# Side-chain changes in an antibody Fv against a ferritin-like protein

The target was a ferritin-like domain-containing protein from Bacteroidota, possibly a single domain of it. The site was a helical surface rich in glutamate, aspartate and lysine.

Target sequence: MKNLEELFEHQLQDLYSAESQLVKALPKMVENANDAKLKKAFEDHLEETKEHKTRLEEICKELKIDPKEETCKAMQGLVKEASDFMKEVKDKEVLDAGIIAEAQRVEHYEISGYGTAVRYAKELGHKDIAKKLQKTLDEEYNADKVLNDLAEKRLNRKAK

Starting antibody Fv: VH: QVQLVQSGAEVKKPGASVKVSCKASGYTITGYYPNWVRQAPGQGLEWMGEITAFSNTTYYDEKFQGRVTMTRDTSISTAYMELSRLRSDDTAVYYCARARRSPSSGMEYWGQGTTVTVSS VL: DIQMTQSPSFLSASVGDRVTITCRASQSVRNYLAWYQQKPEKAPKRLIYKASTLSSGVPSRFSGSGSGTEFTLTISSLQPEDFATYYCQQQDLTTRTFGQGTKLEIK

Every structure and binding outcome here was computed, not measured. Binder residues are marked HC (heavy chain) or LC (light chain), and unmarked residues belong to the target. Numbering is sequential along each chain.

## Step 1: HC Pro103 to Phe

HC Pro103, in CDR-H3, rested against target Asp44. According to the prediction, changing it to Phe made the binder far worse at holding the target. The variant could not be placed reliably, perhaps because the loop relied on proline's compact, rigid ring. The starting design remained the baseline.

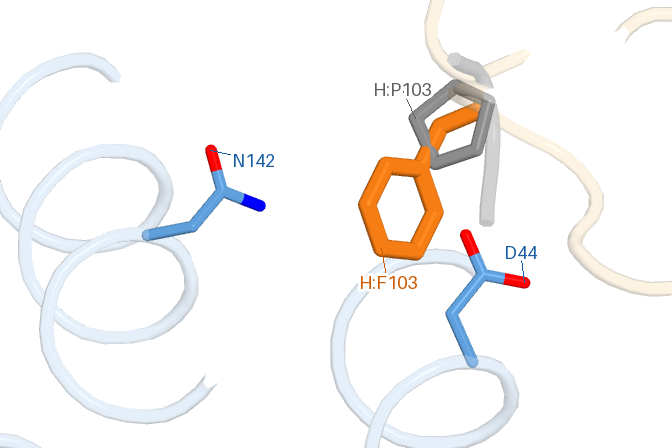
HC Pro103 to Phe overlaid on the earlier pose near Asp44 and Asn142, with the old side chain gray, the new one orange and target residues blue. Each close-up shows one of several predicted models, with close polar atoms joined by dashes; the description keeps to bonds found in a majority of the models.

## Step 2: HC Ser104 to Tyr

Neighboring HC Ser104 had no consistent target contact. With Tyr in its place, predicted binding fell far below the baseline. No dependable complex emerged, so contacts could not explain the loss, and the serine stayed.

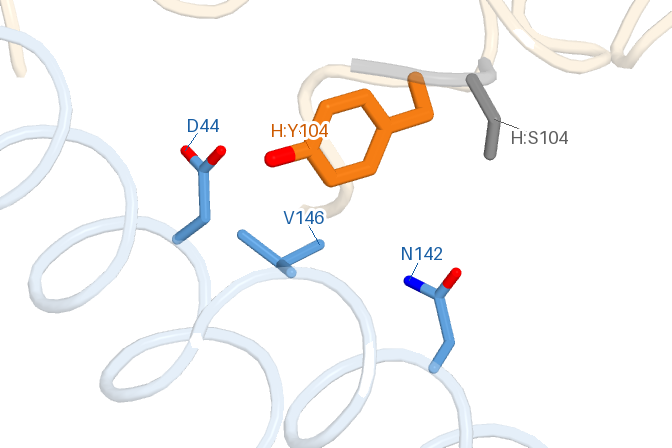
HC Ser104 to Tyr overlaid on the earlier pose near target Asp44, Asn142 and Val146.

## Step 3: HC Ile29 to Phe, LC Arg30 to Ser, LC Asn31 to Asp

In CDR-L1, LC Arg30 formed a salt bridge with target Asp149 but lay against the like-charged Lys145. LC Asn31 and HC Ile29, in CDR-H1, made no lasting contact. Scoring the three changes together suggested better binding, and the variant became the baseline.

The pose shifted. LC Ser30 hydrogen-bonded to Lys145 and Asp149, LC Asp31 formed a salt bridge with Lys145, and HC Phe29 stayed off the target. CDR-H2 gained hydrogen bonds to Glu47, while HC Tyr33 lost some contacts. Replacing repulsion with attraction at Lys145 plausibly helped, although this step isolated no single change.

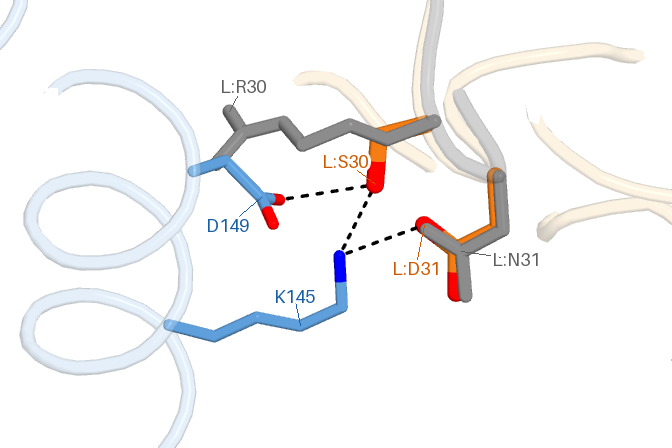
LC Arg30 to Ser and LC Asn31 to Asp beside target Lys145 and Asp149, with the old binder overlaid on the new pose.

## Step 4: LC Leu93 to His

LC Leu93, in CDR-L3, nestled among target Lys37, Lys40, Val146 and Leu150, with a backbone hydrogen bond to Lys40. For the binder carrying His there, predicted association was strongly disfavored, and the baseline stood.

Histidine kept most of these contacts but lost Val146, the pose shifted, and LC Ser30 lost its hydrogen bonds. A polar ring probably suited this patch of aliphatic residues and lysine stems less well than leucine.

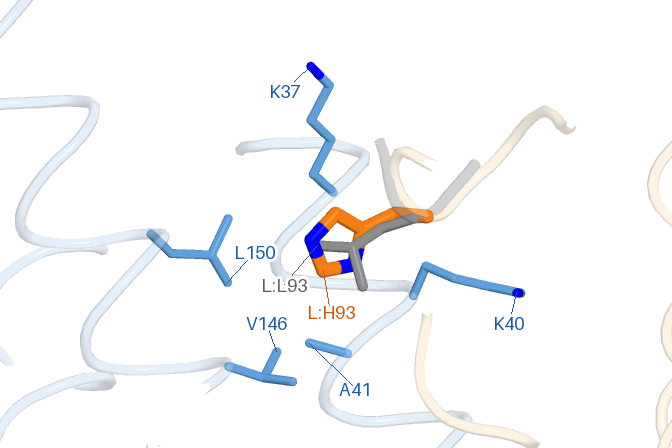
LC Leu93 to His among target Lys37, Lys40, Val146 and Leu150.

## Step 5: LC Tyr32 to Arg

LC Tyr32, in CDR-L1, lay against target Asp149 and hydrogen-bonded to it. The Arg variant, modelled with the target, appeared a much weaker binder and was discarded. Its placement was uncertain. Although arginine can pair with aspartate, nearby Lys145 may have repelled it.

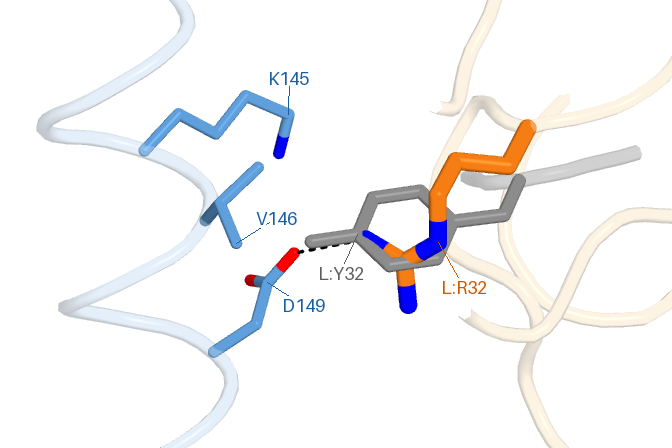
LC Tyr32 to Arg near target Lys145, Val146 and Asp149.

## Step 6: HC Tyr33 to Lys

HC Tyr33, in CDR-H1, hydrogen-bonded to target Asp44 and packed against both Asp44 and Glu47. The prediction was that Lys made the binder worse at holding the target, so tyrosine was retained.

Lysine formed a salt bridge with Asp44 but sat near the positive Lys40. That repulsion and the lost ring packing probably outweighed the new pairing.

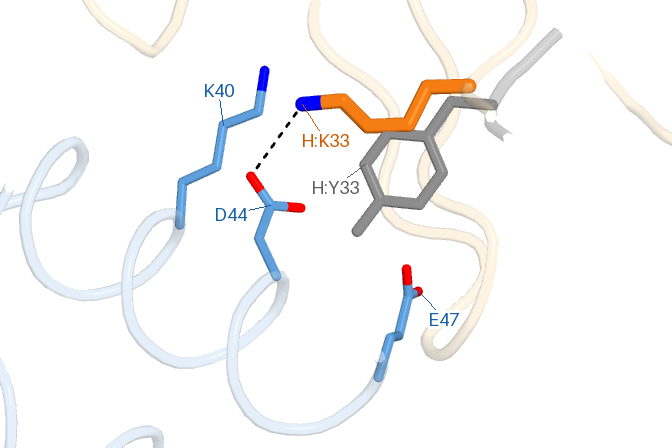
HC Tyr33 to Lys beside target Lys40, Asp44 and Glu47.

## Step 7: LC Asp92 to Arg

LC Asp92, in CDR-L3, leaned on target Lys37 and formed a salt bridge with it. Arg at this position sent computed binding sharply down from the baseline and was not kept. No reliable arrangement was found, plausibly because the charge reversal turned attraction into repulsion.

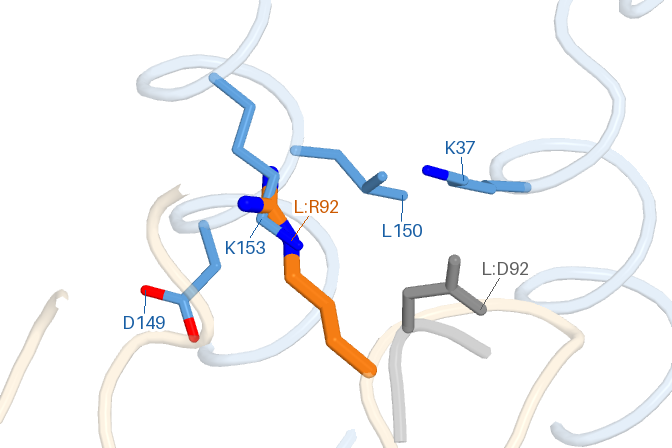
LC Asp92 to Arg overlaid on the earlier pose near target Lys37, Asp149 and Lys153.

## Step 8: LC Val29 to Tyr, LC Asp92 to Trp, LC Leu93 to Trp

LC Val29, in CDR-L1, had no regular target partner, whereas LC Asp92 paired with Lys37 and LC Leu93 covered the Val146 and Leu150 patch. For the binder carrying all three aromatics, modelled association was heavily disfavored, leaving the baseline unchanged.

The complex was too uncertain to assign contacts. Added bulk and removal of the salt bridge were possible causes, but could not be separated.

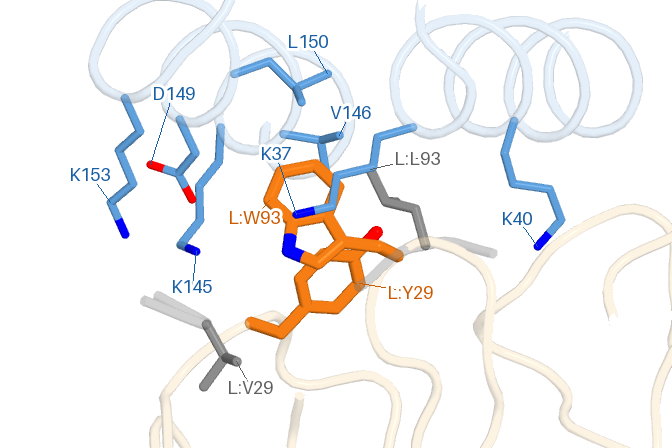
LC Leu93 to Trp and LC Val29 to Tyr near target Lys37, Val146, Asp149 and Leu150.

## Step 9: LC Leu93 to Arg

LC Leu93, on that same patch, was changed alone to Arg. The modelled variant seemed a far weaker binder and was dropped. It adopted no trustworthy pose, probably because a positive group was ill suited to a nonpolar surface flanked by Lys37 and Lys40.

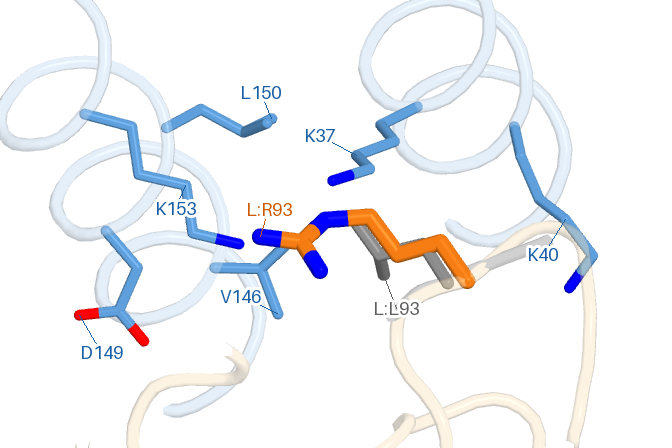
LC Leu93 to Arg near target Lys37, Lys40, Val146 and Leu150.

## Step 10: HC Arg101 to Phe

HC Arg101, in CDR-H3, lay along target Glu47 and Glu48 and formed a salt bridge with Glu51. According to the prediction, Phe made the binder better at holding the target, and it entered the baseline.

The ring packed across Asp44, Glu47, Glu48 and Glu51, while CDR-H2 traded some hydrogen bonds for packing. Acidic side chains also expose methylene groups, and covering these may have been worth more than an exposed salt bridge.

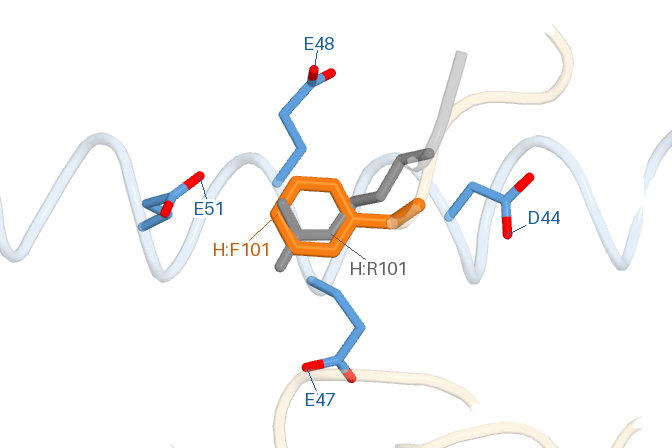
HC Arg101 to Phe against target Asp44, Glu47, Glu48 and Glu51.

## Step 11: LC Asp31 to Asn

LC Asp31 held a salt bridge to target Lys145. With the original Asn restored, predicted binding dropped steeply, so aspartate was kept.

Asparagine still touched Lys145 but could not pair with its charge. Because the two side chains are similar in size, the comparison pointed to the negative charge as the useful feature.

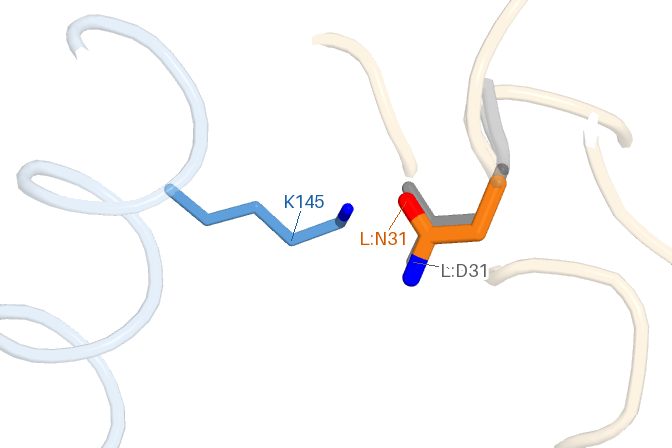
LC Asp31 to Asn beside target Lys145.

## Step 12: HC Glu108 to Asp

HC Glu108, in CDR-H3, made no persistent target contact. Scoring the change to Asp suggested better binding, and it was carried forward.

The shorter side chain also stayed off the target. Elsewhere, HC Phe54 exchanged packing on Pro27 for Glu47 and Lys50, HC Tyr33 left Lys40, and HC Arg100 approached the like-charged Lys135. An indirect effect on loop shape was possible, but these mixed shifts gave no clear explanation.

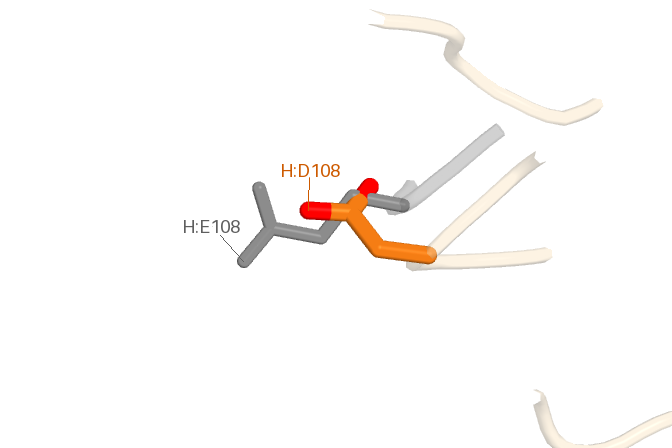
HC Glu108 to Asp, with no target residue close enough to draw.

## Step 13: HC Ala99 to Arg, HC Pro103 to Phe, HC Ser104 to Tyr

Within CDR-H3, HC Ala99 had no stable contact, HC Pro103 now rested on target Val146, and HC Ser104 grazed Asn142. For the binder carrying these changes, computed association was strongly disfavored, and none was adopted.

HC Arg99 paired with Asp44 but approached Lys40. HC Phe103 touched Val146 and made a backbone hydrogen bond to Asp44, while HC Tyr104 hydrogen-bonded to Asn142. HC Phe54, however, lost Glu47 and Lys50. The bulkier loop may have gained local contacts at the expense of CDR-H2.

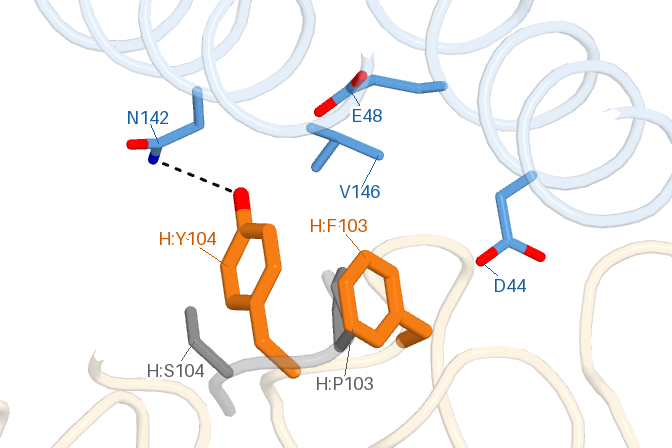
HC Pro103 to Phe and HC Ser104 to Tyr near target Asp44, Asn142 and Val146.

## Step 14: HC Ala53 to Arg, HC Arg100 to His, HC Phe101 to Asn

HC Ala53, in CDR-H2, only brushed target Glu47. HC Arg100 formed salt bridges with Glu51 and Glu139, and HC Phe101 covered the acidic stretch. The triple variant, modelled in complex, appeared a much weaker binder and was set aside.

HC Arg53 paired with Glu51, but HC His100 lost steady contact and HC Asn101 made only a hydrogen bond to Glu48. The combined CDR-H3 losses probably exceeded the gain.

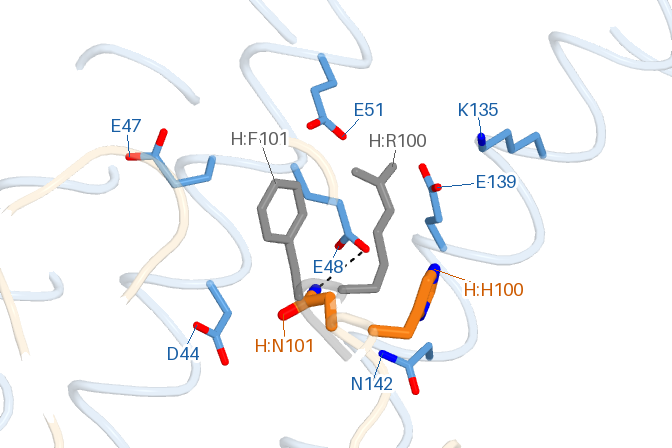
HC Phe101 to Asn and HC Arg100 to His near target Glu48, Glu51 and Glu139.

## The final design and what the target favored

The best design came from step 12 and was predicted to bind far better than the start. It carried HC Ile29 to Phe, HC Arg101 to Phe, HC Glu108 to Asp, LC Arg30 to Ser and LC Asn31 to Asp.

Final sequence: VH: QVQLVQSGAEVKKPGASVKVSCKASGYTFTGYYPNWVRQAPGQGLEWMGEITAFSNTTYYDEKFQGRVTMTRDTSISTAYMELSRLRSDDTAVYYCARARFSPSSGMDYWGQGTTVTVSS VL: DIQMTQSPSFLSASVGDRVTITCRASQSVSDYLAWYQQKPEKAPKRLIYKASTLSSGVPSRFSGSGSGTEFTLTISSLQPEDFATYYCQQQDLTTRTFGQGTKLEIK

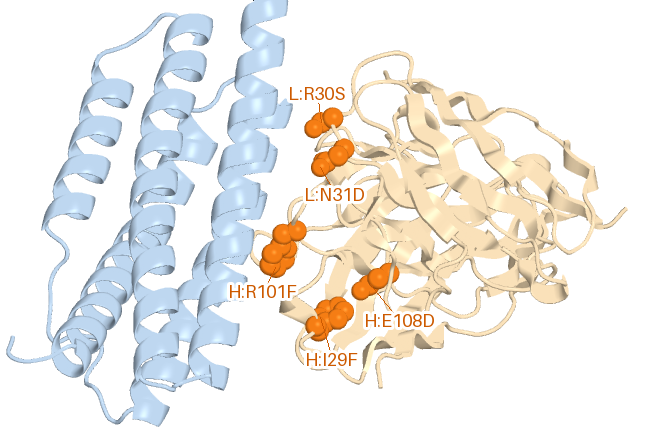
The final complex, with the target pale blue, the binder pale orange and side chains that differ from the start as orange spheres.

On the heavy chain, the predictions favored aromatic rings at HC 33 and HC 101 over the acidic stretch from Asp44 to Glu51. Alongside them, HC Phe54 packed against Glu47 and Lys50, and HC Arg100 paired with Glu51 and Glu139, though neither was changed alone. Aspartate was preferred to glutamate at HC 108, outside the interface.

On the light chain, they favored acids at LC 31 and LC 92 facing Lys145 and Lys37, tyrosine at LC 32 against Asp149, and leucine at LC 93 on Val146 and Leu150. They argued against large aromatics at HC 103 or HC 104, polar groups at LC 93, and new positive charges near the target's lysines, even where an acidic partner lay within reach.